Researcher: This site on the bacterial protein ApaG mixes exposed hydrophobic side chains with charged and polar ones, across strands and loops. How does a nanobody cover the greasy parts while satisfying the rest?

The target is: MSVKNNNISIKVISHFVKSRSSPENSIFLFSYDVKIKNNGDSEVQLLSRYWHIQDGDGNVEEVRGPGVIGLQPLIKPRMTFEYSSFCPLKTPLGIMSGSYQMKLKSEETFDAPIPAFSLHATEHID

The starting nanobody, numbered sequentially rather than by an antibody scheme, is: QVQLQESGGGLVQPGGSLRLSCAASGTDSGFDMMGWYRQAPGKERELVASISFGDKENYAESVEGRFTISRDNVKNTLYLQMNSLKPEDTAMYYCRDRFSDSWGQGTQVTVSS

Predicted complex (target, then binder):
Amino acid sequence: MSVKNNNISIKVISHFVKSRSSPENSIFLFSYDVKIKNNGDSEVQLLSRYWHIQDGDGNVEEVRGPGVIGLQPLIKPRMTFEYSSFCPLKTPLGIMSGSYQMKLKSEETFDAPIPAFSLHATEHID
Amino acid sequence: QVQLQESGGGLVQPGGSLRLSCAASGTDSGFDMMGWYRQAPGKERELVASISFGDKENYAESVEGRFTISRDNVKNTLYLQMNSLKPEDTAMYYCRDRFSDSWGQGTQVTVSS
């Protein structure tokens, strides 16, 4: 039986981390805050992440790995899991997008897409 | 360069408590993204708790509700309050600055009946 798995909402907000950046050396550090809400009726487990990272020069890096921040959280129905991480770029602008691989209690897996968001190295945050 | 030194480990009975400290010296640039990790004999190092920008805290499921991470930015010290300790919490505990990937030398926690 196929279970609809569109019930995952993902929100990401990024920030430029000026104190850890060195523009004169082409080091622009961003943090990003992720909120993953399970709007469904069954728990899911976050197994792995995929990130597509494009900098201001058009260079692309892809990152794949188990979990997030060293965790594979179980997200109960109607609950939100939140975490933060960081992304260094060589340019003051970039775009991130990706997906999380989720596992249902049935052991079926699906990808929850991460909407694209911008990274901006500005003196004004937001 | 950041130097990290853990303290506060020891031998404790099940159900007991310990408070670990991690003193940072040198450049203070790494205190925004800190974590406590542990390694039991024969196992890989694993995350216990992290603290990030805006004081966002994350915990491994095995310790959630029992451990609390905190920091004192005036003293440049990271803490881990460990309550309701269990034998499976026995490990060497390390603090880490995630930005610089700097680690302390560790402090041993042993929980035995």

Modeller: Its CDR1 and CDR3 meet the target's Arg20, CDR2 reaches from Val17 to Glu82, and framework Leu47 rests on the target's Leu71. Every structure and binding outcome here is a prediction, with no measurement behind it.

Researcher: Is D32H expected to increase affinity?

Modeller: No; a large decrease is expected. The binder's Asp32, in CDR1, only grazes the target's Ser19 and Arg20, yet the mutant has no reliable pose. Perhaps negative charge near that arginine matters.

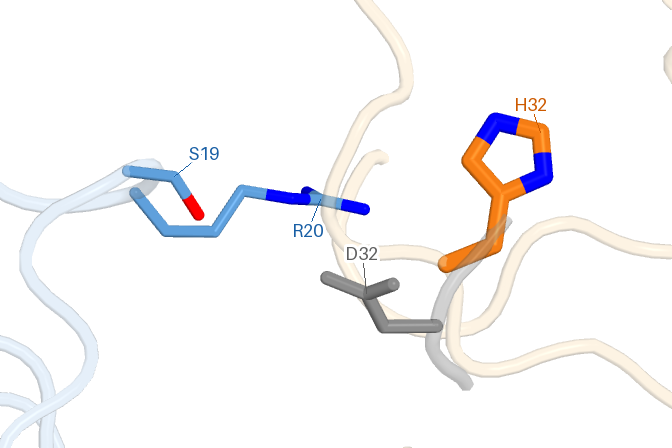
D32H is overlaid on the incumbent's pose near Ser19 and Arg20, with the old side chain gray, the new one orange and target residues blue. Dashes in these pictures mark polar contacts in a single prediction; the discussion ignores those that don't recur across predictions.

Researcher: Does N58R reduce affinity?

Modeller: Yes, the prediction falls sharply. In CDR2, Asn58 lies against the target's Ile69 and hydrogen-bonds to the backbone of its Glu82. Arginine may be too long for that arrangement, and no convincing complex emerges.

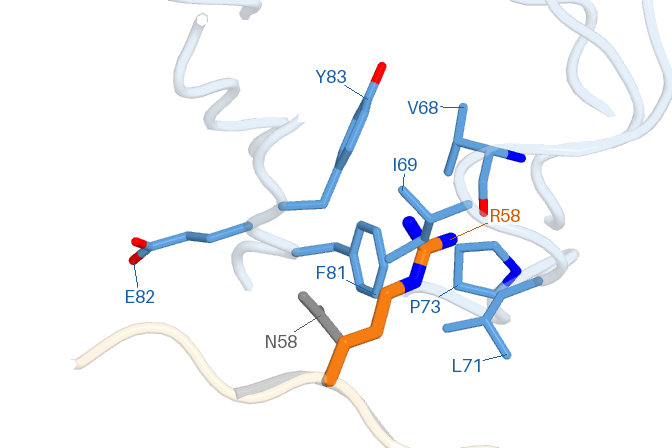
N58R is overlaid on the incumbent's pose near the target's Ile69 and Glu82.

Researcher: After F99Q, how well does the nanobody bind?

Modeller: Probably far less well. CDR3's Phe99 covers the target's Arg20, Leu29 and Phe86. Polar glutamine presumably suits this largely greasy patch poorly, and the pose becomes uncertain.

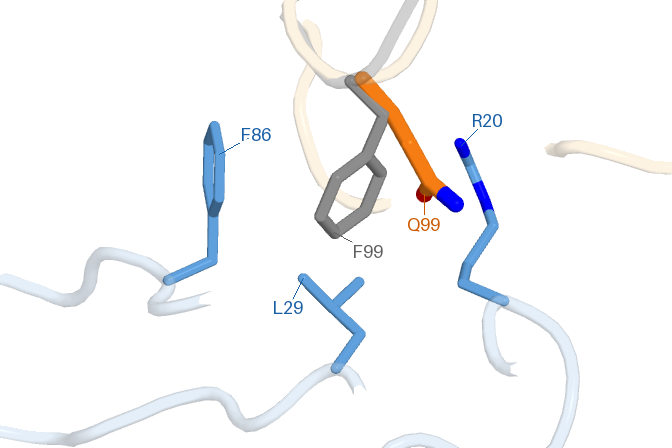
F99Q is overlaid on the incumbent's pose beside the target's Arg20, Leu29 and Phe86.

Researcher: Should K56I increase affinity?

Modeller: Yes, an increase is expected, making this mutant the incumbent. CDR2's Lys56 forms a salt bridge with the target's Glu82, whereas isoleucine packs against its Asp33, Glu82 and Tyr83. Exposed salt bridges compete with water, so broader packing may be worth more.

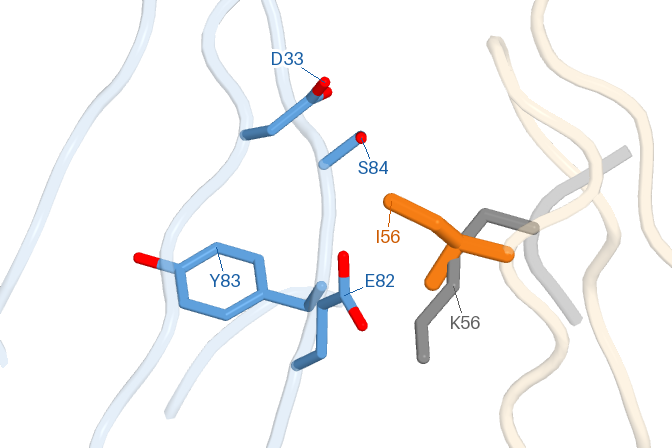
K56I is shown with the target's Asp33, Glu82 and Tyr83.

Researcher: Does F99L weaken binding?

Modeller: No, it raises predicted affinity and joins K56I in the incumbent. Leucine touches the same target residues as phenylalanine: Arg20, Leu29 and Phe86. The contacts don't explain the gain, though a smaller hydrophobe may fit more comfortably.

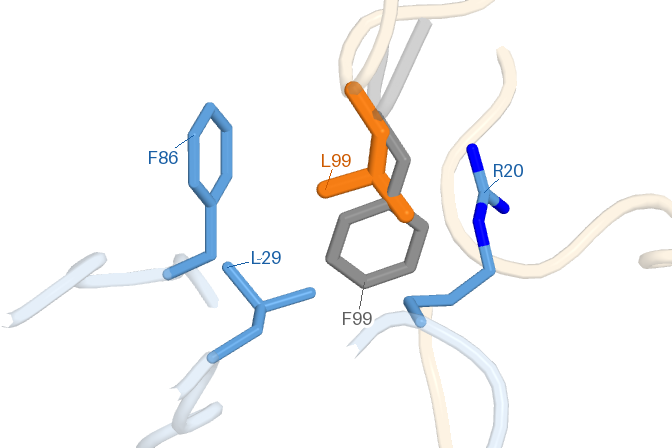
F99L is shown against the target's Arg20, Leu29 and Phe86.

Researcher: How does binding fare after N58D?

Modeller: Probably much worse, with no dependable pose. Aspartate matches Asn58 in size but lacks its amide hydrogen-bond donor and brings negative charge near the target's Glu82. With arginine also faring badly, both length and chemistry seem to count.

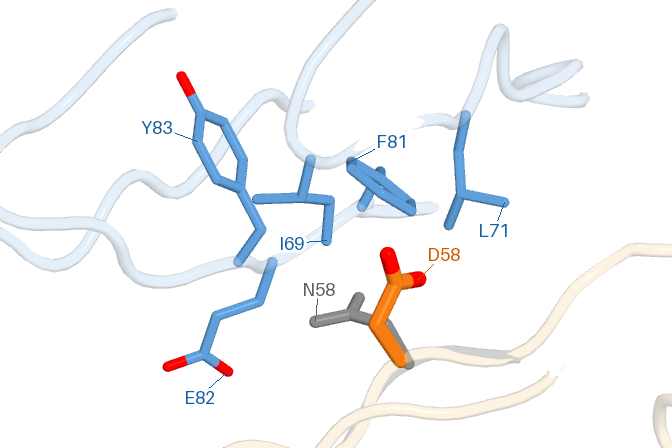
N58D is overlaid on the incumbent's pose near the target's Ile69 and Glu82.

Researcher: Is S29A expected to help?

Modeller: No change is expected, so the incumbent stays. CDR1's Ser29 rests against the target's Arg20, and alanine hydrogen-bonds to that arginine through its backbone. The hydroxyl appears dispensable.

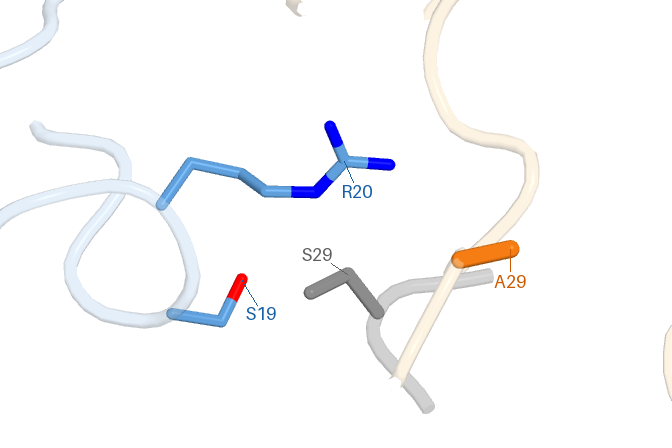
S29A is shown beside the target's Ser19 and Arg20.

Researcher: Does L99Y reduce affinity?

Modeller: Yes, it lowers predicted affinity. Tyrosine keeps leucine's contacts with the target's Arg20, Leu29 and Phe86, so any explanation is tentative. Its bulk or its hydroxyl may sit awkwardly there.

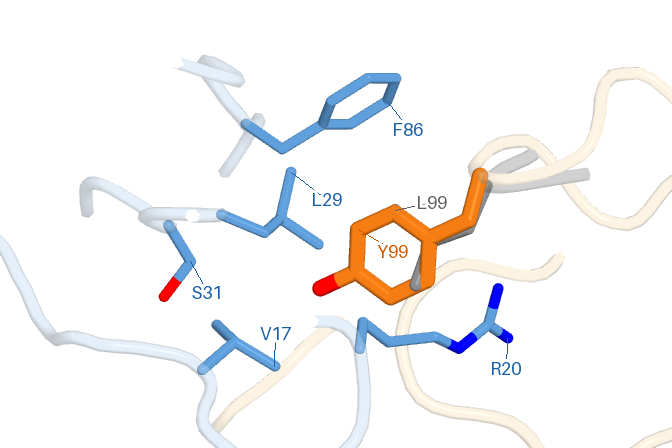
L99Y is shown with target residues including Arg20, Leu29 and Phe86.

Researcher: After L99T, how well does it bind?

Modeller: Probably less well. Threonine still touches the target's Arg20 but loses Leu29 and Phe86, and the binder's Met33 loses its contact with the target's Ser84. Threonine seems too short and polar to cover the patch.

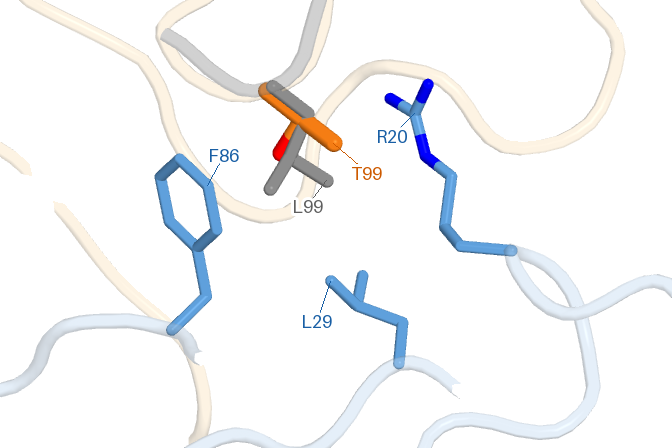
L99T is shown facing the target's Arg20, Leu29 and Phe86.

Researcher: Would S52Q be expected to increase affinity?

Modeller: No; a steep drop is expected. CDR2's Ser52 just brushes the target's Ser84, and glutamine leaves no trustworthy pose. A residue making little contact may still have little room to grow.

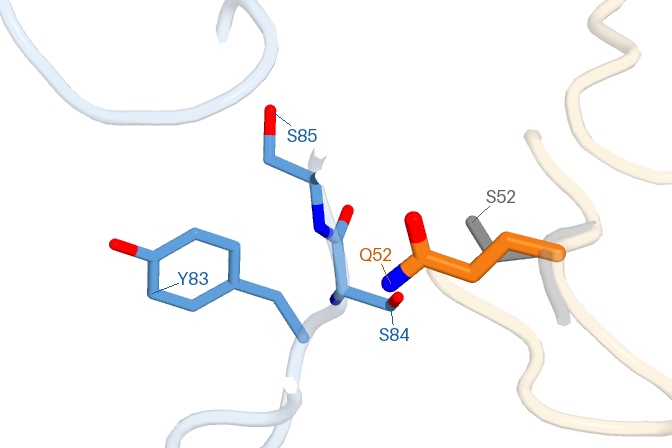
S52Q is overlaid on the incumbent's pose near the target's Tyr83, Ser84 and Ser85.

Researcher: Does S29G+D32V cost affinity?

Modeller: Yes, the prediction is weaker. Gly29 gives up serine's contact with the target's Arg20 and only skims Ser19. Asp32, which in this incumbent forms a salt bridge with Arg20, becomes a valine touching the target's Val17. The binder's Arg98 gains contacts with the target's Ser85 and Phe86, apparently without compensating. Letting go of Arg20 is a plausible cause, but neither mutation is isolated.

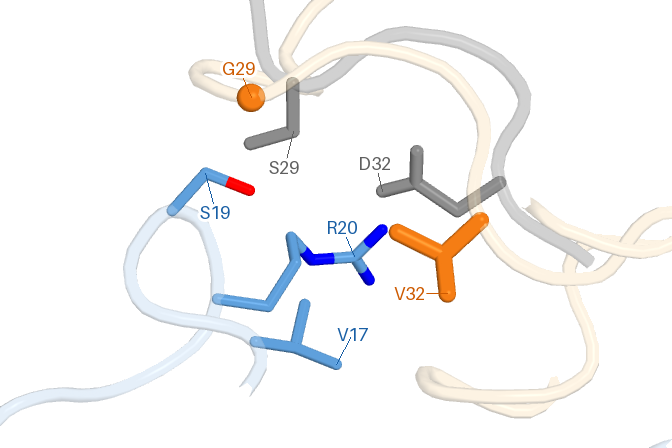
S29G+D32V is shown with the target's Val17, Ser19 and Arg20.

Researcher: What is binding like after S52R+L99F?

Modeller: Probably far weaker. No credible pose remains to replace Ser52's light touch on the target's Ser84 or Leu99's packing on its hydrophobic patch. The starting design accommodates Phe99, so I suspect crowding by Arg52, though the pair cannot establish that.

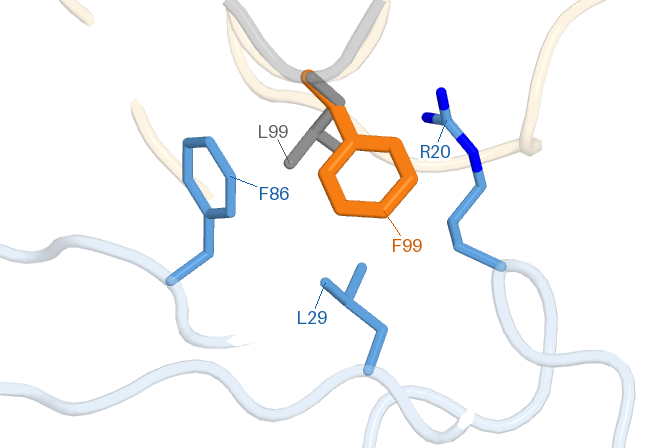
L99F is overlaid on the incumbent's pose beside the target's Arg20, Leu29 and Phe86.

Researcher: Is G30S expected to strengthen binding?

Modeller: No; it should stay about level, and Gly30 is kept. This CDR1 glycine hardly reaches the target's Arg20, while serine makes a backbone hydrogen bond to it. That bond may merely replace one to water.

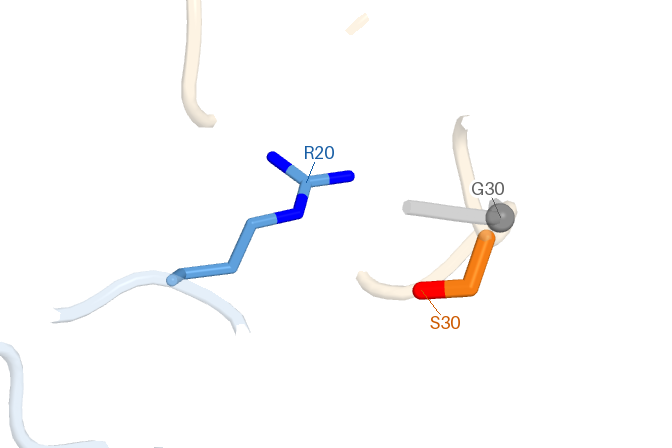
G30S is shown beside the target's Arg20.

Researcher: Does M33F+F53L reduce affinity?

Modeller: No, it raises predicted affinity, and both mutations enter the incumbent. In CDR1, Phe33 keeps methionine's contacts with the target's Ser84, Ser85 and Phe86 and adds Ser31. In CDR2, Leu53 keeps the target's Val17 but relinquishes that same Ser31. The binder's Arg98 also gains a hydrogen bond to Ser85 and packing on Phe86. One side chain may fill space the other vacates, but neither can be credited alone.

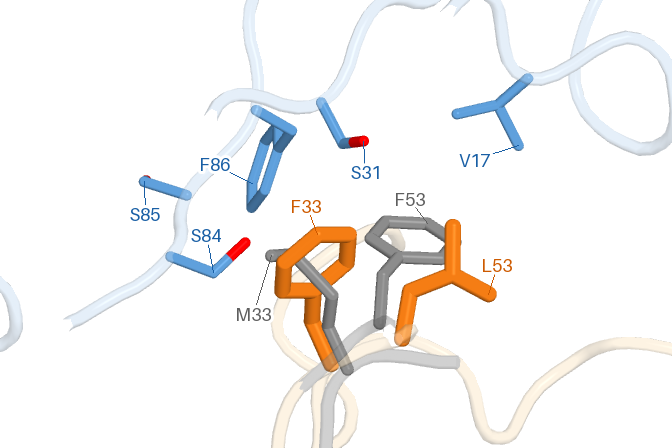
M33F+F53L is shown with the target's Val17, Ser31, Ser84, Ser85 and Phe86.

Researcher: After S29A+L53I, how well does it bind?

Modeller: Probably about as well as the incumbent, which stands. Ala29 loses serine's packing and backbone hydrogen bond with the target's Arg20, while Ile53 touches the target's Val17 as leucine does. This suggests some latitude at both positions.

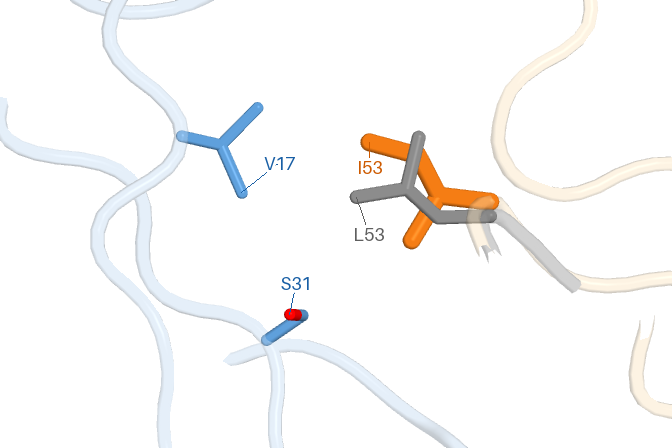
L53I is shown near the target's Val17 and Ser31.

Researcher: On this incumbent, is G30S expected to increase affinity?

Modeller: No change is expected, so it is not adopted. Serine turns glycine's faint contact with the target's Arg20 into a hydrogen bond, but the binder's Ser29 stops packing there. The effects may cancel.

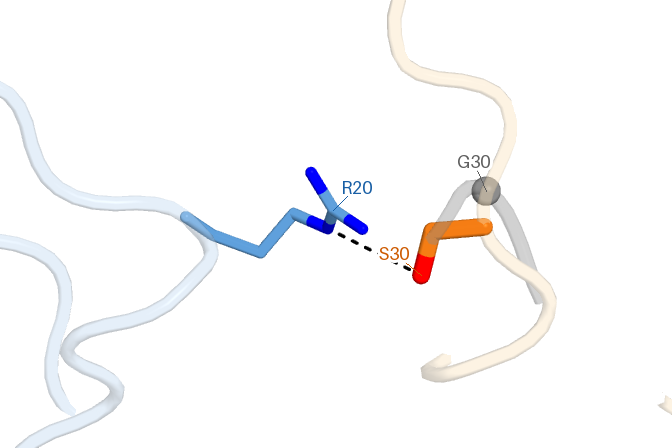
G30S is shown with the target's Arg20.

Researcher: Does L99I lower affinity?

Modeller: No, predicted affinity is essentially unchanged, and leucine stays. Isoleucine covers the target's Arg20, Leu29 and Phe86 too, although the binder's Ser29 loses its packing on Arg20. Size and hydrophobicity seem to matter more than branching.

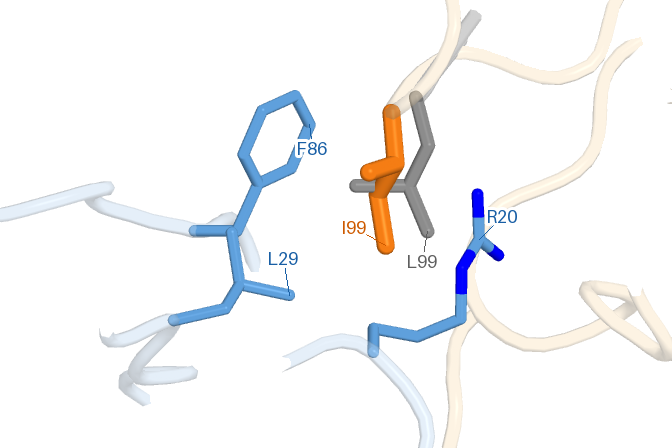
L99I is shown against the target's Arg20, Leu29 and Phe86.

Researcher: How does it bind after R98E?

Modeller: Probably much as before, so Arg98 remains in CDR3. Glutamate loses the hydrogen bond to the target's Ser85 but still leans on Phe86. Tolerating charge reversal suggests that neither the bond nor the positive charge contributes much.

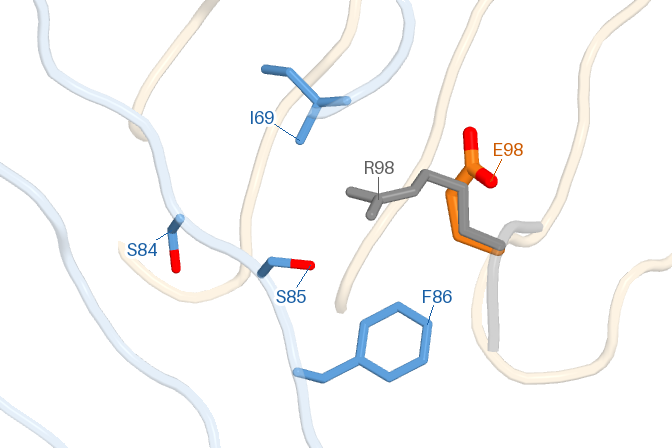
R98E is shown with target residues including Ser85 and Phe86.

Researcher: Which design is best overall?

Modeller: The one carrying M33F+F53L+K56I+F99L, predicted to bind far better than the start, with a confidently modelled interface.

Its sequence is: QVQLQESGGGLVQPGGSLRLSCAASGTDSGFDFMGWYRQAPGKERELVASISLGDIENYAESVEGRFTISRDNVKNTLYLQMNSLKPEDTAMYYCRDRLSDSWGQGTQVTVSS

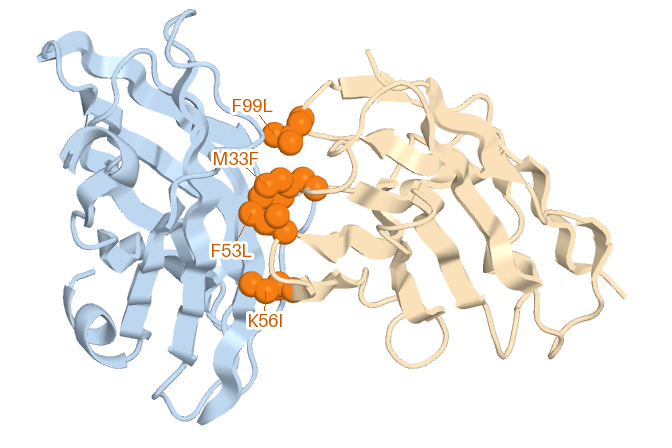
The final complex shows the target in pale blue, the binder in pale orange and side chains differing from the start as orange spheres.

Researcher: What does this target want from a binder?

Modeller: The predictions favor well-fitted hydrophobic packing around a few polar anchors. Binder position 99 prefers leucine or isoleucine against the target's Arg20, Leu29 and Phe86, and Ile56 suits the surface around the target's Glu82 and Tyr83. The binder's Phe33, over the target's Ser84 to Phe86, works together with Leu53 on the target's Val17.

They also favor keeping the binder's Asn58 at the Glu82 backbone, Asp32 beside Arg20, and a small serine at 52. Positions 29, 30 and 98 look more forgiving, and an extra hydrogen bond from position 30 brings no predicted gain. What they disfavor is a long side chain at 52, arginine or aspartate at 58, loss of the acid at 32, and polar or aromatic residues at 99.